User: A tryptophan sits among leucines and a tyrosine on a helical face of my target, an ABC transporter permease. What makes a better binder for this site?

The target is: MYVSYIPQIIDNLNGFKSNPTQPLAAAINCSLWVGYGLLQEKKDWPIAIANSPGVFFGLIAFFTAL

The starting 90-residue minibinder is: NLIEYIVELIFYLSDDPLTAVTNAQQIIPPAKIFVQAYVKKLKKDADSEEEKKKAEKFEKKILAELRALQAKLQKLQAELQAQQAAAHHQ

Advisor: The structures and binding changes discussed here are all computed, not measured. The binder's second helix runs along the target from Thr21, past that tryptophan, Trp33, to Glu41. Its first helix covers target Pro20, Thr21, Leu24, Ile28 and Phe62. Each binder mutant is built on and compared with the reference, the best design so far.

User: Classify the effect of T19I with N23D on binding as increased, decreased or unchanged.

Advisor: Increased, in the prediction, and this mutant becomes the reference. Both substitutions lie in the second helix. Binder Asp23 keeps asparagine's hydrogen bond to target Thr21 and adds one to the backbone of Gln22, while its packing shifts from Ala25 to Thr21. Binder Ile19 grazes target Asn19, as threonine does, and also Thr21. Either substitution could be responsible.

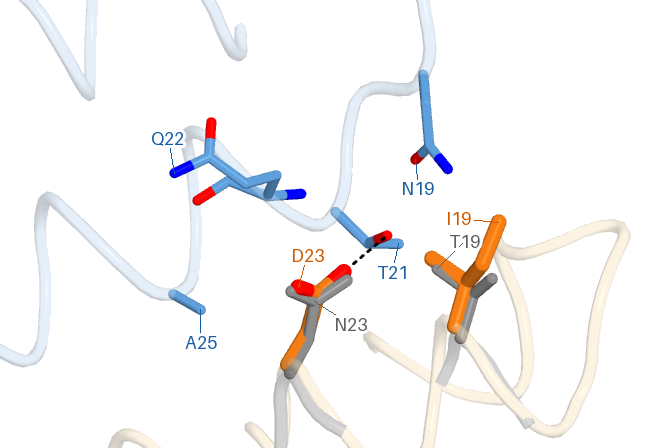
N23D and T19I, with old side chains gray, new ones orange, and target Asn19, Thr21, Gln22 and Ala25 blue. Throughout, dashed lines are the polar contacts of just the one model drawn; some don't hold up in repeat predictions, and the text doesn't count them.

User: Do A31M and F34M make this binder stickier?

Advisor: No, it is predicted to be far less sticky. In the reference, binder Phe34 lies against target Leu32, Gly35 and Leu39, and binder Ala31 just reaches Leu32. The mutant cannot be placed reliably. A flat ring may suit the space over glycine, or the larger residue at 31 may crowd it.

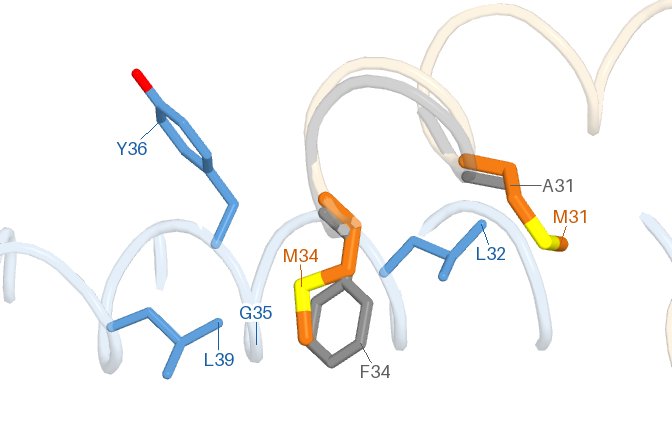
F34M and A31M near target Leu32, Gly35, Tyr36 and Leu39.

User: If the binder carried S14A and K44R, would its binding get stronger?

Advisor: Yes, modelled binding gets stronger, and both are kept. Binder Arg44 still rests against target Glu41 but trades lysine's salt bridge for a hydrogen bond to the backbone of target Leu39, a residue that binder Lys41 now contacts too. In the binder's loop, Ala14 skims target Thr21 and loses serine's faint contact with Asn19. Their contributions cannot be separated.

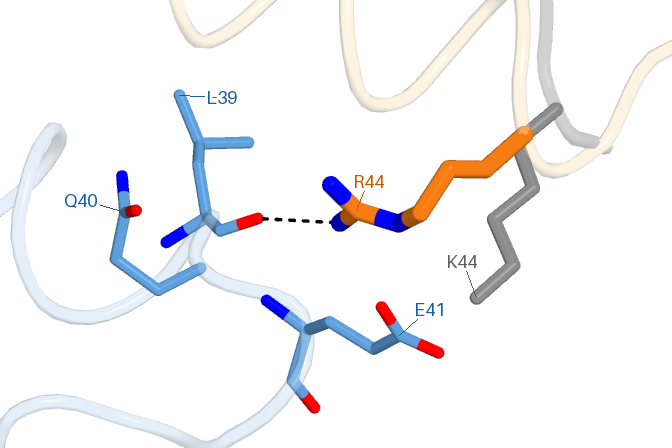
K44R near target Leu39, Gln40 and Glu41.

User: How would you classify the effect of D15P with K41R?

Advisor: Predicted binding is decreased, so the reference stands. Binder Pro15 meets target Asn19, where the loop's aspartate has no lasting contact. However, binder Arg41 only brushes target Leu38 and Leu39, giving up lysine's packing, and binder Arg44 loses its hydrogen bond. Those losses, or a stiffer loop, may outweigh the new contact.

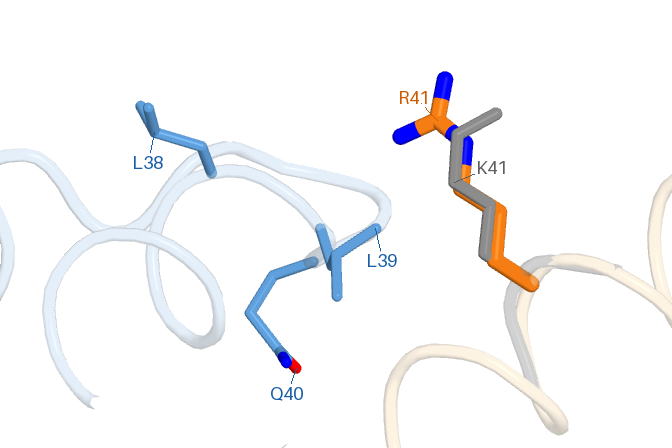
K41R near target Leu38, Leu39 and Gln40.

User: Do N1S and D23N make it stickier?

Advisor: No, it is predicted to be about equally sticky, and the reference stays. Binder position 1 has no settled contact either way. Binder Asn23 keeps the hydrogen bond to target Thr21, loses the one to Gln22 and regains Ala25. This suggests that aspartate's extra bond matters little, and that T19I may have contributed to the earlier gain.

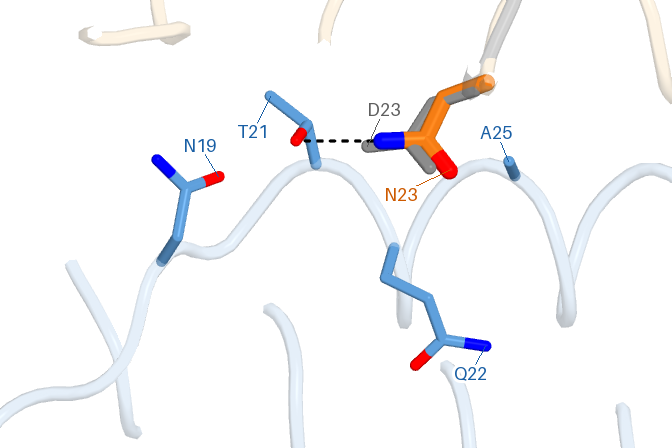
D23N near target Asn19, Thr21, Gln22 and Ala25.

User: With D23Y and K41I, would binding get stronger?

Advisor: No, it is expected to weaken greatly, and no dependable bound arrangement emerges. The substitutions replace binder Asp23, bonded to target Thr21 and Gln22, and binder Lys41, which leans on target Leu39. Tyrosine may be too large for a spot that accepts aspartate and asparagine, though the isoleucine could also hurt.

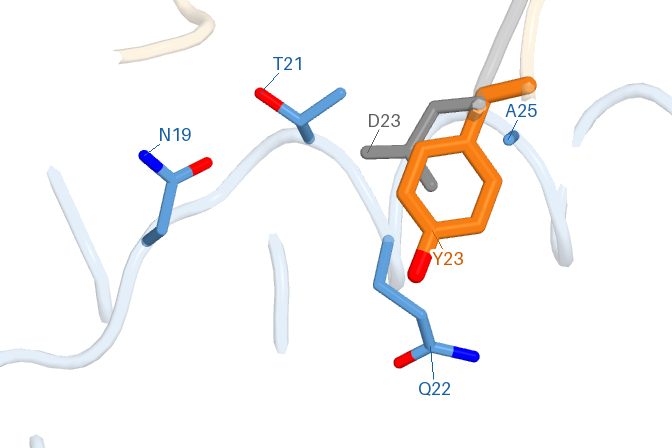
D23Y near target Asn19, Thr21, Gln22 and Ala25.

User: Is binding increased, decreased or unchanged by L9V with D23N?

Advisor: Decreased, as computed, so neither is kept. Leu9, in the binder's first helix, sits against target Leu24, which the shorter valine hardly reaches. Binder Asn23 again loses the bond to the backbone of target Gln22. Since D23N makes little difference alongside N1S, the lost hydrophobic reach is the likelier cause.

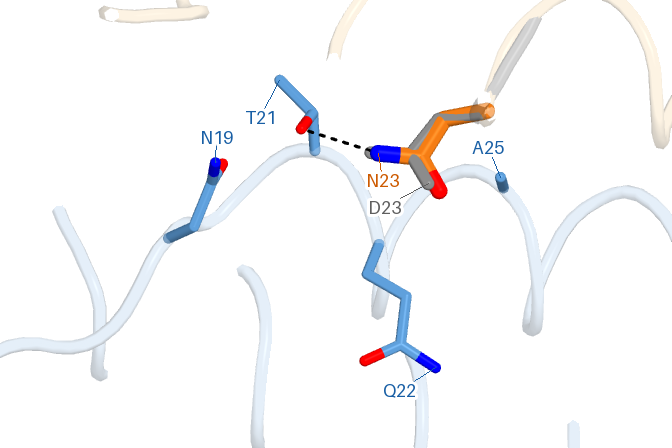
D23N beside target Asn19, Thr21, Gln22 and Ala25.

User: Is the binder stickier with I27L and Y38W?

Advisor: No, it is modelled as less sticky, and both are dropped. Binder Leu27 keeps isoleucine's contacts with target Ala25 and Ile28 and adds Asn29. Binder Trp38 meets target Leu39 just as tyrosine does. No partner is lost, so the contacts do not explain the decline.

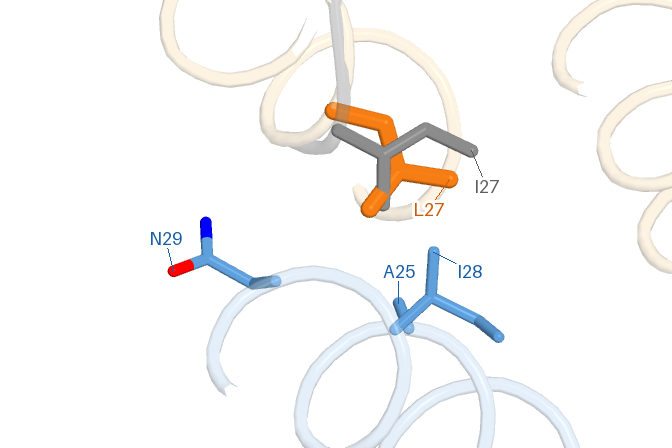
I27L near target Ala25, Ile28 and Asn29.

User: If it carried N1S, K41R and Q70R, would it bind more strongly?

Advisor: Yes, predicted binding strengthens, and all three join the reference. Binder Ser1 and Arg70, the latter in the third helix, make no persistent target contact. Binder Arg41 again only grazes target Leu38 and Leu39, while binder Arg44 exchanges its backbone hydrogen bond for a salt bridge with target Glu41. That pairing may help, but K41R also appears in a losing mutant, and no single substitution earns the credit.

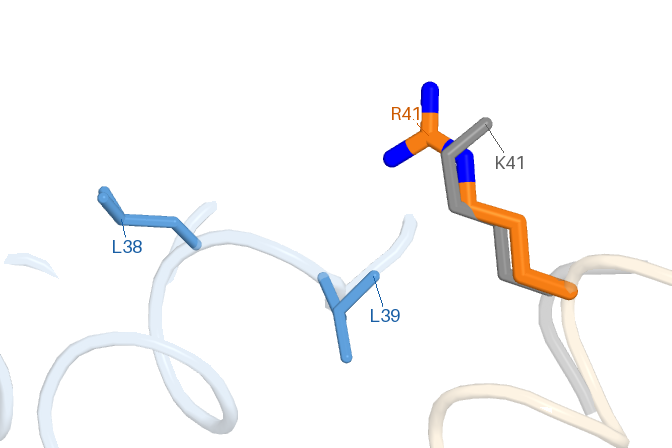
K41R near target Leu38 and Leu39.

User: Classify the effect of L9Y with D16S.

Advisor: Predicted binding is sharply decreased, with no trustworthy placement on the target. Binder Asp16 is a loop residue without a regular target partner, whereas binder Leu9 contacts target Leu24. Together with the valine result, this suggests that leucine's size suits position 9, although a loop effect remains possible.

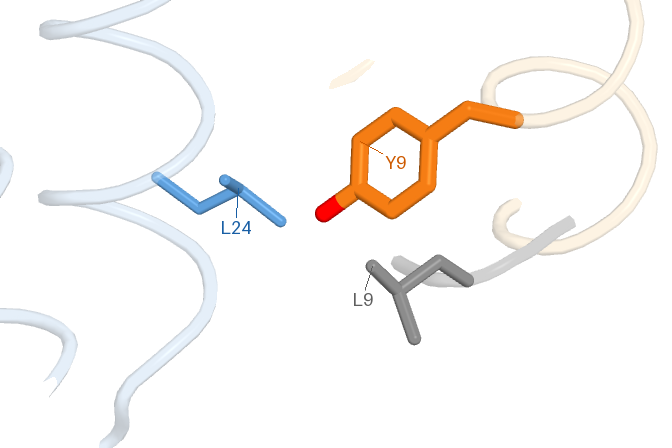
L9Y near target Leu24, with the mutant overlaid on the reference's pose.

User: Do I10N and P30T make it stickier?

Advisor: No, far less sticky in the prediction, and its position is uncertain. In the reference, binder Ile10 covers target Thr21, and binder Pro30 nestles against target Asn29, Leu32 and Trp33. Both substitutions put polar groups where nonpolar side chains pack, which probably carries a cost in shedding water.

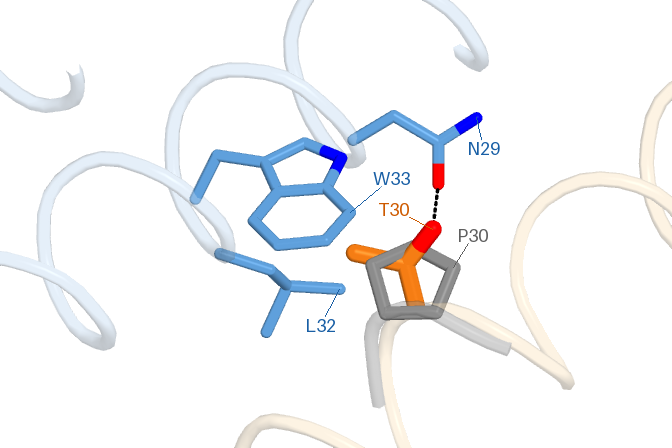
P30T near target Asn29, Leu32 and Trp33.

User: Would I10S with R44Q strengthen binding?

Advisor: No, computed binding weakens severely, leaving no credible complex. Serine lacks the bulk that binder Ile10 sets against target Thr21, and glutamine lacks the charge that binder Arg44 offers target Glu41. The mutant may therefore loosen both ends of the interface.

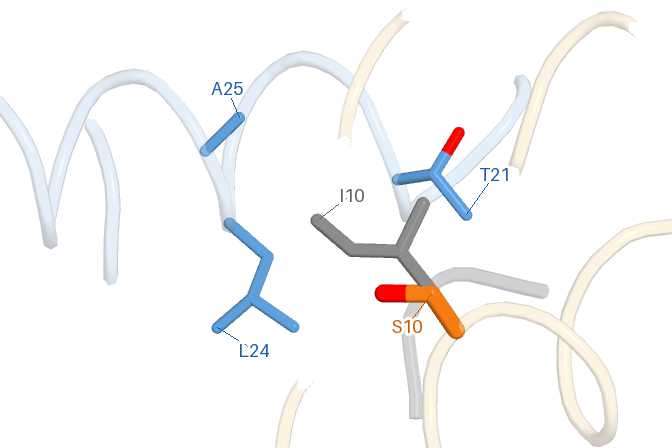
I10S near target Thr21, Leu24 and Ala25.

User: Do I19S and I27K leave binding increased, decreased or unchanged?

Advisor: Greatly decreased, by prediction, with no reliable docking. Binder Ile19 has only glancing contacts, but binder Ile27 presses on target Ala25 and Ile28. A charged lysine on that nonpolar patch is a plausible cause, though serine's share is unknown.

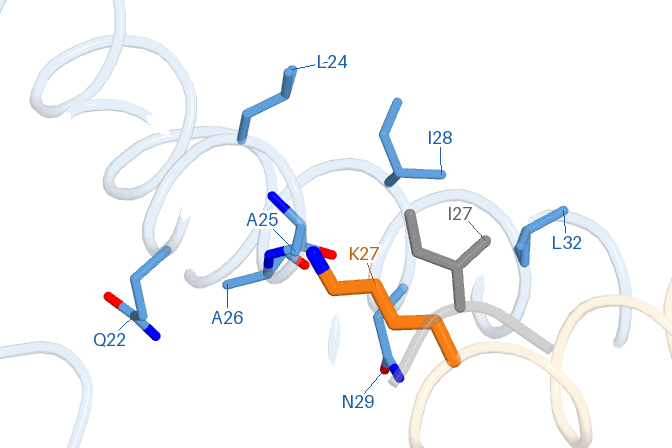
I27K overlaid on the reference's pose, near target Gln22, Leu24, Ala25, Ala26, Ile28, Asn29 and Leu32.

User: Does Y5E with I33M make the binder stickier?

Advisor: Yes, it is predicted to be stickier, and this mutant becomes the reference. Binder Met33 lies against target Trp33 and Tyr36, as isoleucine does, and binder position 5, in the first helix, has no stable target contact before or after. Flexible methionine often suits aromatic rings, but the unchanged partners leave the gain unexplained.

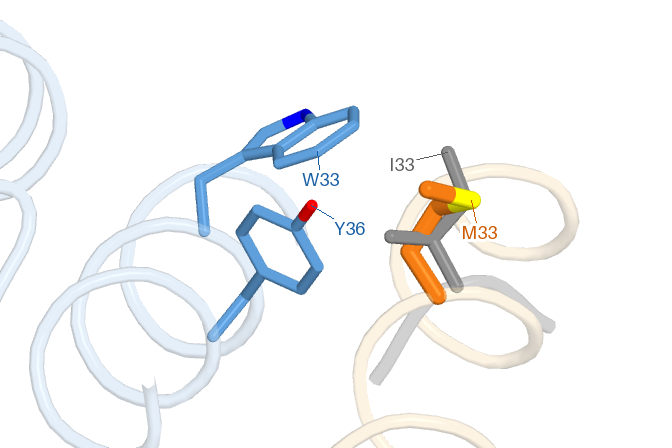
I33M near target Trp33 and Tyr36.

User: If the binder carried I10T and A37I, would binding get stronger?

Advisor: No, it is expected to weaken a great deal. Binder Thr10 still contacts target Thr21, and binder Ile37 keeps alanine's partners, target Tyr36 and Leu39, while adding Gln40. The contacts alone do not account for this. Still, every mutant with a polar residue at position 10 fares badly, and isoleucine may be too bulky at 37.

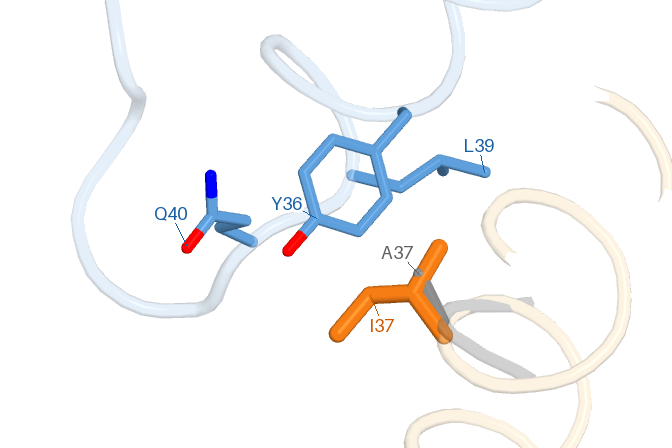
A37I near target Tyr36, Leu39 and Gln40.

User: Classify the effect of M33I with A82P.

Advisor: Essentially unchanged in the prediction, so the reference keeps Met33 and Ala82. Binder Ile33 meets the same target rings, Trp33 and Tyr36, and binder Leu13 picks up target Leu66. Position 82, in the binder's third helix, has no consistent target contact. Both side chains seem acceptable at 33, which cautions against crediting methionine over Y5E for the earlier gain.

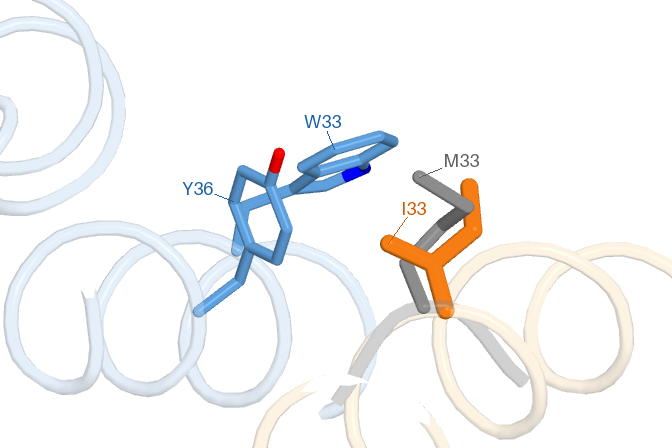
M33I near target Trp33 and Tyr36.

User: Do A37E and R41P make it stickier?

Advisor: No, it is modelled as much less sticky, with no convincing bound structure. Binder Ala37 fits against target Tyr36 and Leu39, where glutamate would bring bulk and charge. Binder Arg41 only skims target Leu38, Leu39 and Gln40, but proline there could distort the second helix.

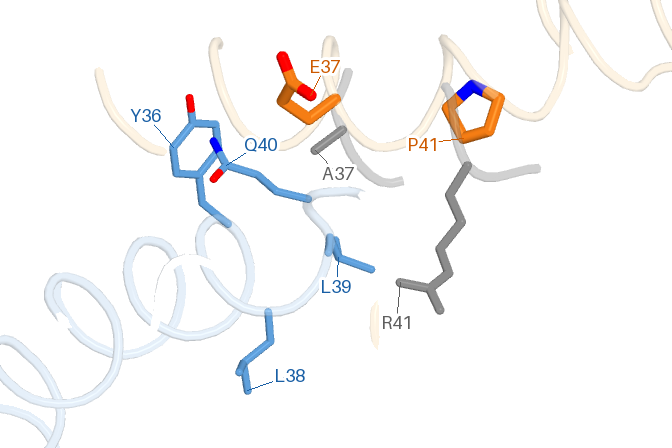
A37E and R41P near target Tyr36, Leu38, Leu39 and Gln40.

User: Which design is best overall?

Advisor: The reference carrying N1S, Y5E, S14A, T19I, N23D, I33M, K41R, K44R and Q70R. It is predicted to bind far better than the start, with a confidently modelled interface.

Its sequence is: SLIEEIVELIFYLADDPLIAVTDAQQIIPPAKMFVQAYVKRLKRDADSEEEKKKAEKFEKKILAELRALRAKLQKLQAELQAQQAAAHHQ

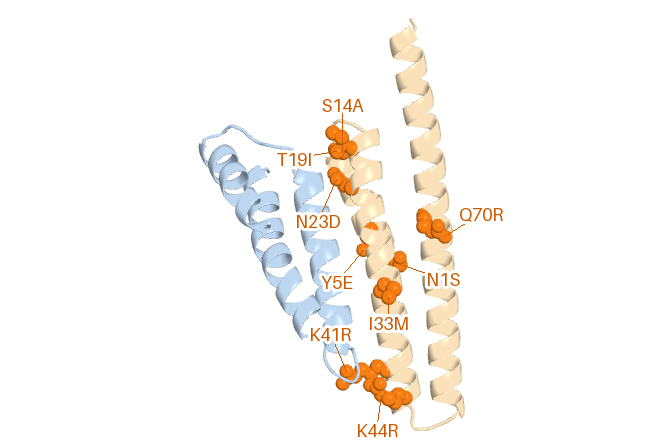
The final complex, with the target pale blue, the binder pale orange and side chains that differ from the start as orange spheres.

User: What does this target want from a binder?

Advisor: The predictions favor a closely fitted nonpolar face with polar contacts at its ends. On the binder's first helix, Ile6, Leu9, Ile10 and Leu13 cover target Ile28, Leu24, Thr21 and Phe62, respectively. On its second, Ile27, Pro30, methionine or isoleucine at 33, Phe34 and a small Ala37 follow the target helix from Ala25 to Leu39, while binder Gln26 makes a backbone hydrogen bond with target Asn29. At one end, aspartate or asparagine at binder position 23 bonds to target Thr21. At the other, a positive side chain at binder position 44 pairs with target Glu41.

Because the substitutions come in groups, the warnings are inferences. In the binder, the predictions argue against polar or charged residues at 10, 27, 30 and 37, extra bulk at 23, 31 and 37, resizing Leu9, replacing the ring of Phe34, and putting proline into the helix at 41.